User: The target is a PadR family transcriptional regulator from Arthrobacter, possibly a single domain of it. The binder is a 63-residue minibinder. Structures and binding here are computed by a prediction model; no assay has measured any of it.

Target sequence: MARDLTVEGVVRSALPIAILAALKPQATHGYALIELLSTQGFSDVKGGTLYPILARLEQQGLVRSAWDHSQSGPGRKMFTTTTEGDRLVDAATKAWQDMGQTLKNLSTLGVVQS
Starting binder sequence: SDEEEEAFRAFLRALINFFDALLDYADIEDPEEFDRIIKRAFRRARRALIRYLIAIRRSRRSS

In silico complex, binder last:
């Protein structure tokens, strides 16, 4: 695995965390997850990318899955975060809030000027 | 400039390291230890961003 030092490489590293964040509010099936990620700028994420990541997250105890048979017809697999998965999302959220505060502080101190 | 490019790559590396750390240390059960590790990785990314912004300013004004 060669991860280039590019914006795309950062996006690939962020993708498992984005998936966890998208799952945290409620249980979600794979198709809805792909659509949600697309609206947030992850437009190249398809089932071939999504499901291997979900499997790895489940192996790590960050995601769990269950079959939902509440509709007629075949059930569908639903995904949700675990307590450990929620912890990761909370840590990432706190970090990025701090980054935003840093940018505010810099804009008032004139560190970056023409 | 070479300085600007080096600082940008250092920032991208620090970001990748931050996201990887969230997953790499997910199995640490002590919340205080986990938080300390993640905060350190994030502070490195924030420091790298600041250095990159400074490098941009110097590059654009040193022509």
């Amino acid at each position: 695995m060669a991860r280039d030092l590019t914006v795309e490489g950062v996006v690939r590293s962020a993708l498992p965390i984005a998936i966890l964040a998208a799952l945290k509010p409620q249980a979600t099936h794979g198709y809805a997850l792909i659509e949600l990620l697309s609206t947030q700028g992850f437009s190249d994420v398809k089932g071939g990318t999504l499901y291997p990541i979900l499997a790895r997250l489940e192996q790590q105890g960050l995601v769990r899955s269950a079959w939902d048979h509440s509709q007629s017809g075949p059930g569908r697999k639903m995904f949700t975060t675990t307590t450990e998965g929620d912890r990761l999302v909370d840590a990432a959220t706190k970090a990025w809030q701090d980054m935003g505060q840093t940018l505010k502080n810099l804009s008032t101190l004139g560190v970056v000027q023409s | 400039s070479d300085e600007e490019e080096e600082a940008f790559r250092a920032f991208l590396r620090a970001l990748i390291n931050f996201f990887d750390a969230l997953l790499d240390y997910a199995d640490i059960e002590d919340p205080e230890e986990f938080d300390r590790i993640i905060k350190r990785a994030f502070r490195r990314a924030r420091r790298a961003l600041i250095r990159y912004l400074i490098a941009i300013r110097r590059s654009r004004r040193s022509s």

Take the starting binder as the parent sequence. The first variant carries four mutations in helix 1, L15Y + I16Q + F19M + D20M. How does it do?

Model: It scores far below the parent sequence, which stays as it is. In the parent, the binder's L15 lies against the target's V10 and W96, I16 against R3, G9, V10 and S13, and F19 against V10, S13, A14 and W96, while D20 forms a salt bridge with the target's R3. With all four changed, the model no longer places the binder reliably, so there are no new contacts to read. Swapping greasy side chains for polar or differently shaped ones may disturb this mostly nonpolar patch, but the four mutations can't be separated.

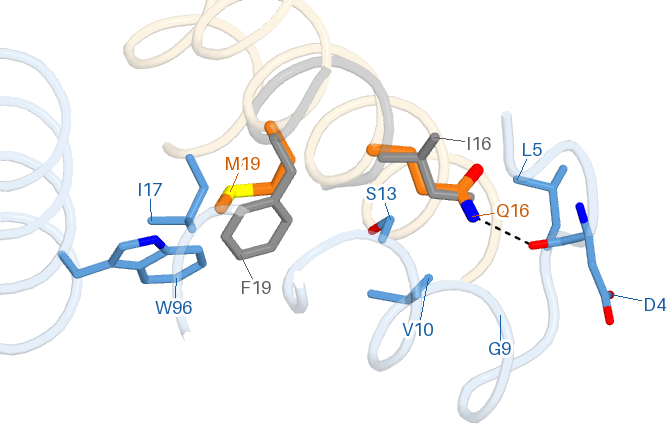
Close-up of I16Q and F19M near the target's V10, S13 and W96, with old side chains in gray, new ones in orange and target residues in blue. Here and below, any dashes link polar atoms that lie close in one sampled model; the text follows the consensus of the predictions, so the two can differ.

User: Now a single mutation in helix 2 of the original parent: R46I.

Model: Predicted affinity is lower, and R46 stays. The listed contacts don't change: R46 and I46 both pack against the target's M99 and T102. What disappears is the positive charge. The target's acidic D98 is close by, so a likely reason is that isoleucine keeps the packing but gives up a favorable attraction.

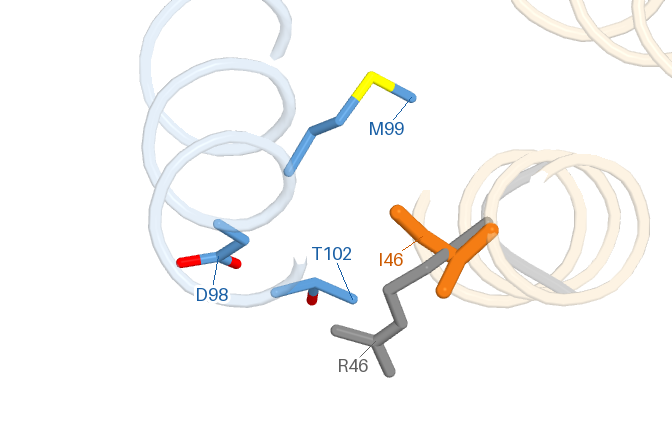
Close-up of R46I beside the target's D98, M99 and T102.

User: What about S62R, close to the binder's C-terminus?

Model: It scores about level with the parent sequence, so S62 is kept. Neither S62 nor R62 has a steady contact with the target. The binder's F19 does pick up packing against the target's I17, but that brings no clear change in the score. An added charge out here probably has too little to interact with.

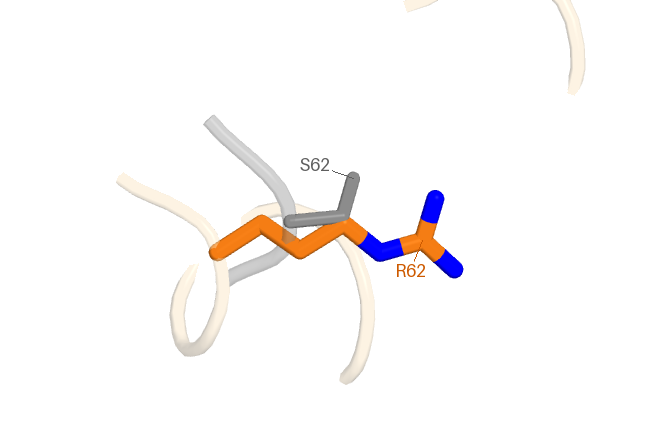
Close-up of S62R, with no target residue near enough to be drawn.

User: Back in helix 1, try L23Y.

Model: This variant comes out far behind in the prediction, and L23 stays. The parent's L23 packs against the target's P16 and I17, and its backbone hydrogen-bonds to the target's Q60. With Y23 the model finds no dependable placement for the binder, so the fate of those contacts is unknown. Tyrosine is larger than leucine and carries a polar hydroxyl; either could be unwelcome in a pocket that holds leucine.

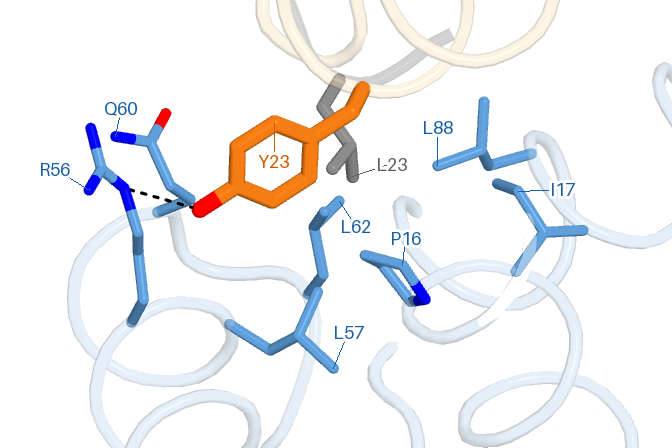
Close-up of L23Y among the target's P16, I17, L57, Q60 and L88.

User: Next is a spread of four mutations: L12H + F42V + L49Q + R57W.

Model: The combination scores below the parent sequence, and none of it is carried forward. H12 still packs against the target's T6 and V10, as L12 did. V42 keeps A95 and M99 but loses D98, and Q49 hardly reaches M99, which L49 packed against. W57 makes no steady contact. Elsewhere, the binder's E4 and E5 gain salt bridges with the target's R3, while the backbone hydrogen bonds from A26 and I28 to R87 are lost. Smaller or more polar side chains at 42 and 49 may weaken the greasy contact, though the set doesn't show which mutation matters most.

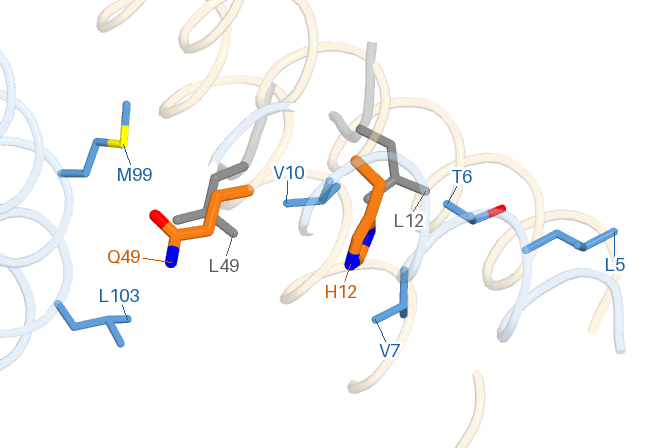
Close-up of L12H and L49Q, with the target's T6, V10, M99 and L103 among the residues drawn.

User: And A26D, in the loop between the helices?

Model: It scores far below the parent sequence, so A26 remains. A26 packs against the target's L62 and L88, and its backbone hydrogen-bonds to R87. The model gives no confident placement with D26. Although the target's R87 is positively charged, the side chain at 26 also faces two leucines, and a charged group there is probably costly.

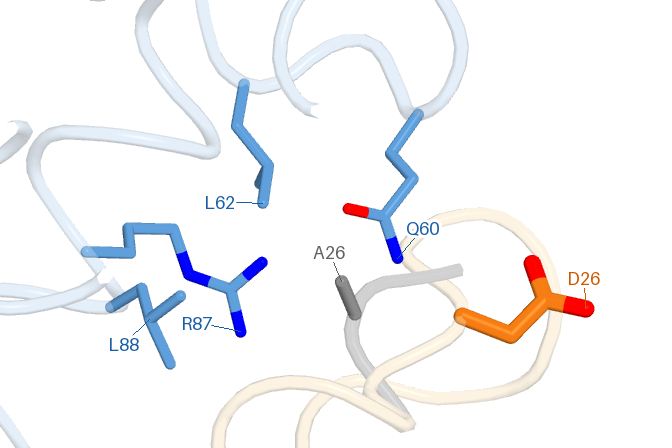
Close-up of A26D near the target's L62, R87 and L88.

User: Position 15 again, this time alone: L15I.

Model: Predicted affinity is higher, and I15 joins the parent sequence. The side chain packs against the target's V10 and W96 both before and after. The binder's F19 also gains packing against I17, but that same gain came with S62R and no clear change in score, so it is a weak explanation. The contacts don't account for the improvement. They do show that a branched nonpolar side chain fits here.

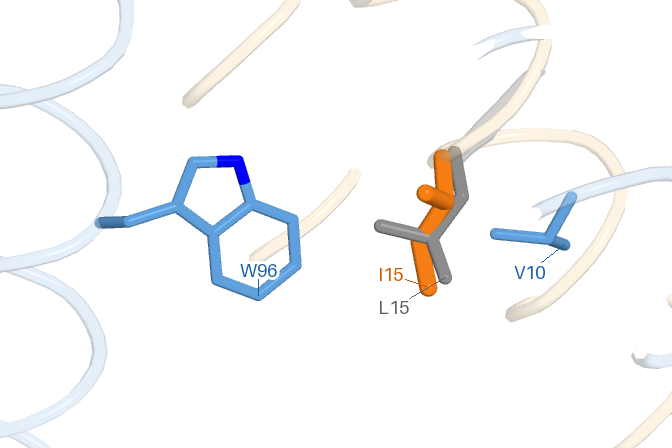
Close-up of L15I against the target's V10 and W96.

User: With I15 in place, what does D20T do?

Model: The two are about even in the prediction, and D20 is kept. In this parent sequence D20 only grazes the target's S13; the salt bridge with R3 seen in the starting design is absent. T20 has no steady contact at all. Since little is touching here, there is probably little to lose, charge included.

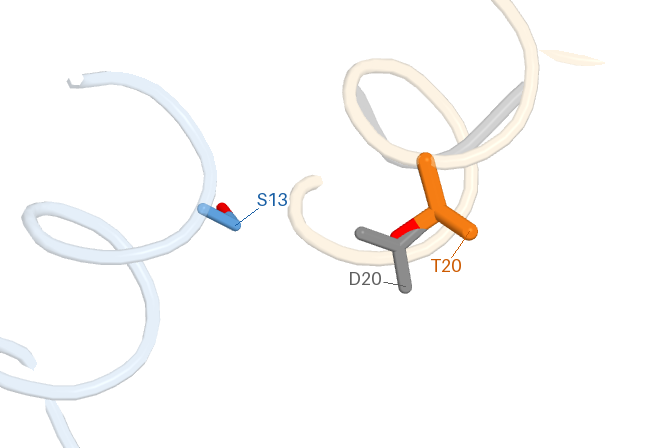
Close-up of D20T near the target's S13.

User: Another group of four, all in helix 2: F34W + R46E + L53I + R57N.

Model: This variant comes out behind the parent sequence, which doesn't change. W34 still covers the target's R87 and L88 and adds A91. E46 hydrogen-bonds to T102 and packs against it, but loses M99. I53 grazes L103 and L106 just as L53 did, and N57 drops R57's contact with V111. In the loop, the backbone hydrogen bonds from A26 and I28 to R87 also go. Reversing the charge at 46, near the target's acidic D98, is a plausible part of the problem, in keeping with the R46I result. The tryptophan can't be judged from this mixture.

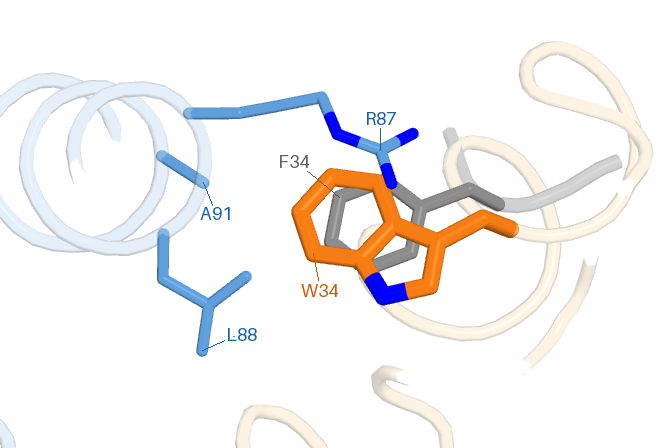
Close-up of F34W beside the target's R87, L88 and A91.

User: Now F19Y, which adds a single hydroxyl to the ring.

Model: It scores above the parent sequence, and Y19 is carried forward with I15. F19 packs against the target's S13, A14, I17 and W96. Y19 still packs against the first three and makes a hydrogen bond to W96. There is some reshuffling nearby: the binder's F42 gains W96 but loses D98, and L22 loses A92. The likely benefit is that tyrosine keeps the aromatic ring while adding a polar group that finds a partner.

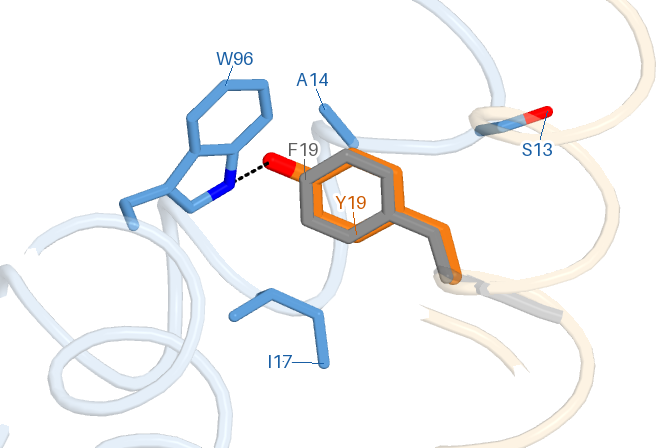
Close-up of F19Y with the target's S13, A14, I17 and W96.

User: On that new parent, I16D?

Model: Predicted affinity is lower, so I16 stays. I16 packs against the target's G9, V10 and S13. D16 keeps only S13, through a hydrogen bond, and the binder's F8 picks up packing against V7. One hydrogen bond apparently doesn't make up for putting a negative charge where a nonpolar side chain had been packed.

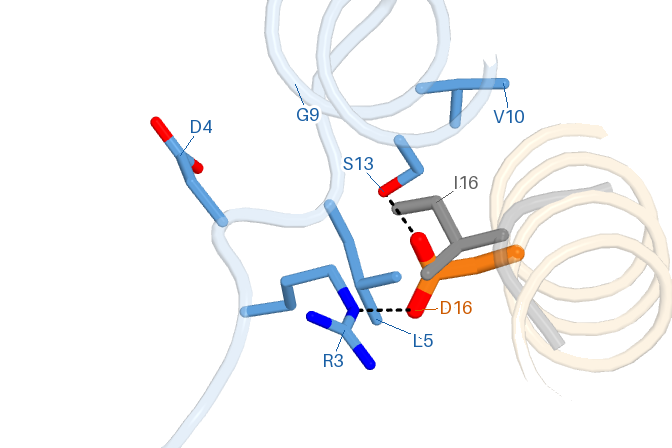
Close-up of I16D near the target's G9, V10 and S13.

User: F42L looks milder, one nonpolar side chain for another.

Model: Even so, it scores far below the parent sequence, and F42 is retained. F42 packs against the target's A95, W96 and M99, whereas L42 holds on to A95 alone. The binder's Y19 gains packing against W96, and L12 loses L5. Leucine is smaller and has no aromatic ring, so it probably fills this space less well.

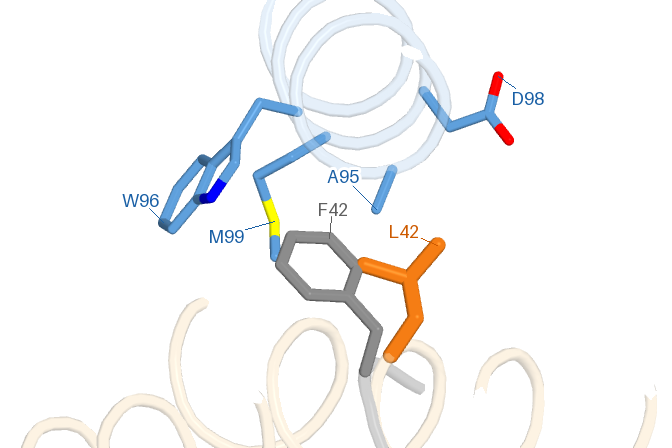
Close-up of F42L near the target's A95, W96 and M99.

User: Then the reverse kind of swap further along helix 2: L53F.

Model: No real difference: it scores about the same as the parent sequence, and L53 is kept. L53 only brushes the target's L103, and F53 has no steady contact. A larger nonpolar side chain seems to count for little where it doesn't settle against the target.

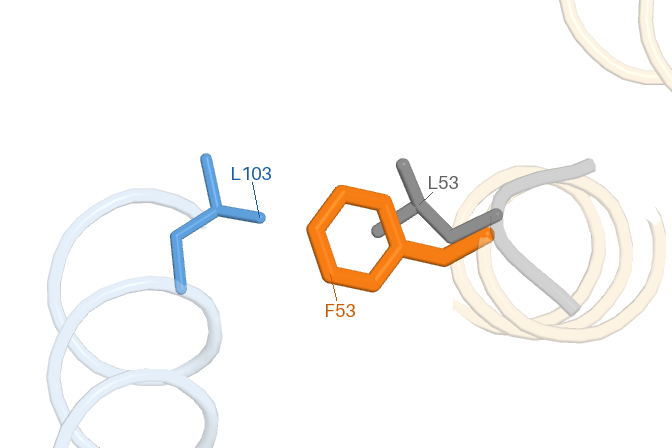
Close-up of L53F near the target's L103.

User: And L49F, one turn closer to the middle of the helix?

Model: Predicted affinity is essentially unchanged, and L49 stays. Both side chains pack against the target's M99. The position seems to accept either nonpolar side chain, with no clear gain from the ring.

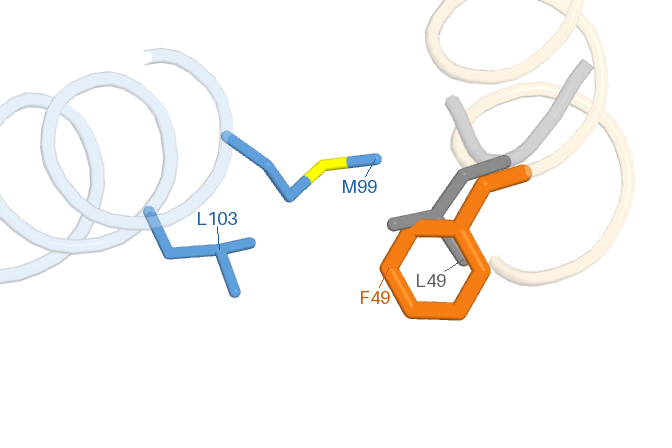
Close-up of L49F by the target's M99 and L103.

User: Four together in helix 1: R13Y + I15V + Y19E + L23F.

Model: The variant comes out far behind the parent sequence, and none of the four is kept. Y13 still packs against the target's L5, and V15 against V10 and W96. E19 keeps S13, A14 and I17 but loses the hydrogen bond to W96. F23 loses I17's neighbor Q60 as a backbone hydrogen-bond partner, yet touches more residues: P16, I17, L20, L57, L62 and L88. So more contacts don't mean a better score. A negative charge at 19 and a bulkier side chain at 23 are both suspects, but neither is isolated.

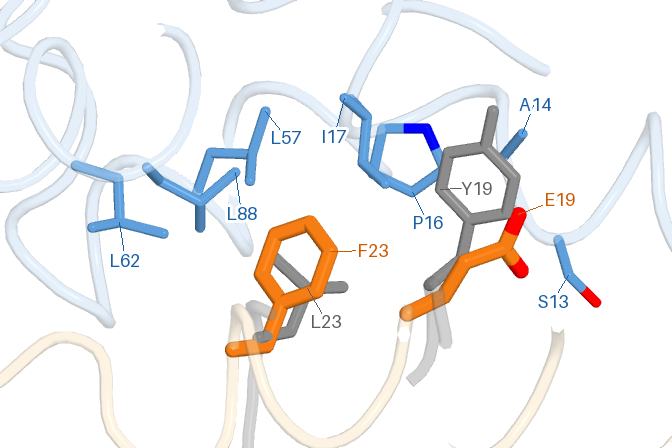
Close-up of L23F and Y19E, with the target's S13, A14, P16, I17 and L88 among the residues drawn.

User: What about four conservative mutations, R9K + A26S + E29K + R46K?

Model: This combination scores above the parent sequence, and all four mutations are carried forward. K9 touches the target's L5 more lightly than R9 did. S26 keeps the packing against L62 and L88 and the backbone hydrogen bond to R87. K29, like E29, barely meets R87. K46 retains the salt bridge with D98 and the packing against M99 and T102, and gains a hydrogen bond to T102. That extra bond may help, but the gain belongs to the set as a whole.

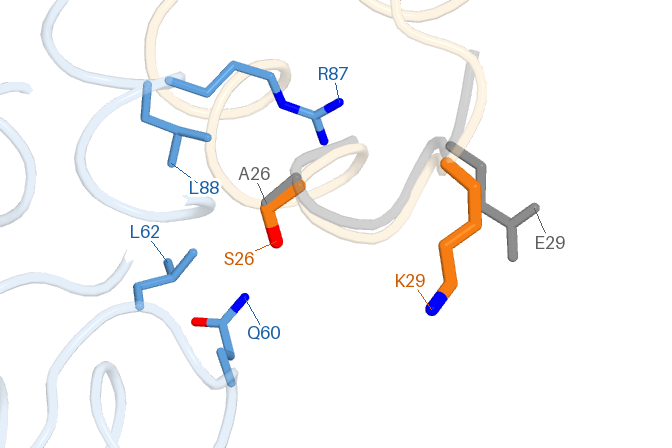
Close-up of A26S and E29K near the target's L62, R87 and L88.

User: Does putting arginine back at position 9, K9R, alter anything?

Model: Hardly: it scores about level with the parent sequence, and K9 stays. Either side chain only skims the target's L5. Both are positively charged, which may be why they are interchangeable here, and it suggests that R9K contributed little to the preceding gain.

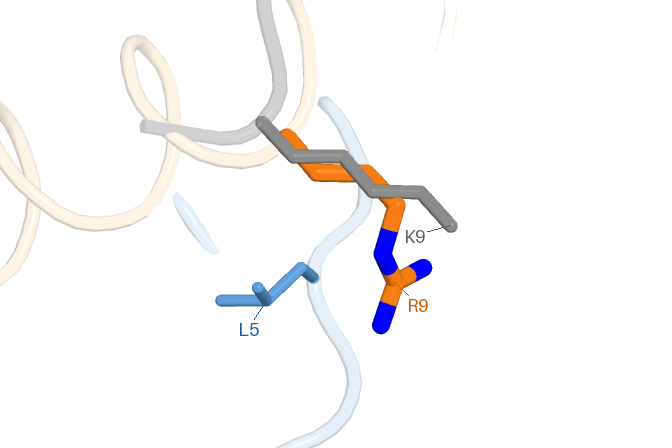
Close-up of K9R near the target's L5.

User: Which sequence is the overall best, then?

Model: It is the parent sequence used for that comparison: the starting design with R9K, L15I, F19Y, A26S, E29K and R46K. It scores far above the start, and its predicted interface is confident.

Final binder sequence: SDEEEEAFKAFLRAIINFYDALLDYSDIKDPEEFDRIIKRAFRRAKRALIRYLIAIRRSRRSS

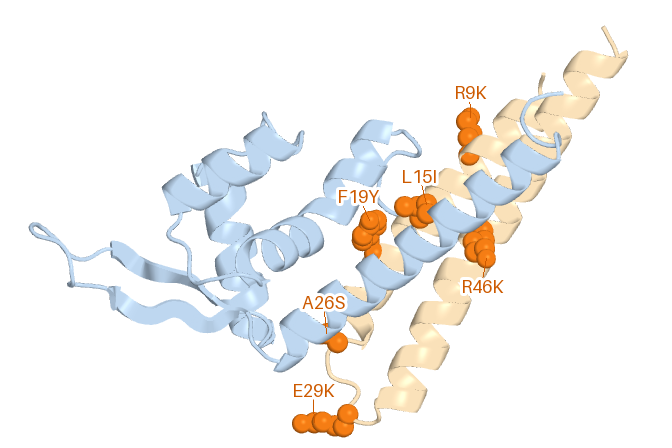
The whole final complex, with the target in pale blue, the binder in pale orange, and the side chains that differ from the start as orange spheres.

User: What does this target want from a binder?

Model: The predictions favor two helices that lay nonpolar side chains along the target's helices, with a few well-placed polar contacts.

In helix 1, I15 and I16 meet the target around V10, and I16D alone lowers the score. Position 19 favors an aromatic ring, best as tyrosine, which can also hydrogen-bond to W96. Leucine is the safest choice at 23: tyrosine alone does badly there, and phenylalanine appears only in a poor combination.

In helix 2, F42 fills the space by A95, W96 and M99, and leucine is a poor substitute. Position 46 favors a positive charge near D98; isoleucine alone scores lower, as does a set containing glutamate. Position 49 takes leucine or phenylalanine equally well.

In the loop, position 26 favors a small side chain, alanine or serine, beside L62 and L88, while aspartate does badly. The backbone hydrogen bonds from 26 and 28 to R87 are present in the final model.

Positions 9, 20, 53 and 62 tolerate the single swaps tried, so they offer less leverage. The predictions advise against putting negative charge at 16 or 26, trimming F42, or judging a mutation by how many contacts it gains.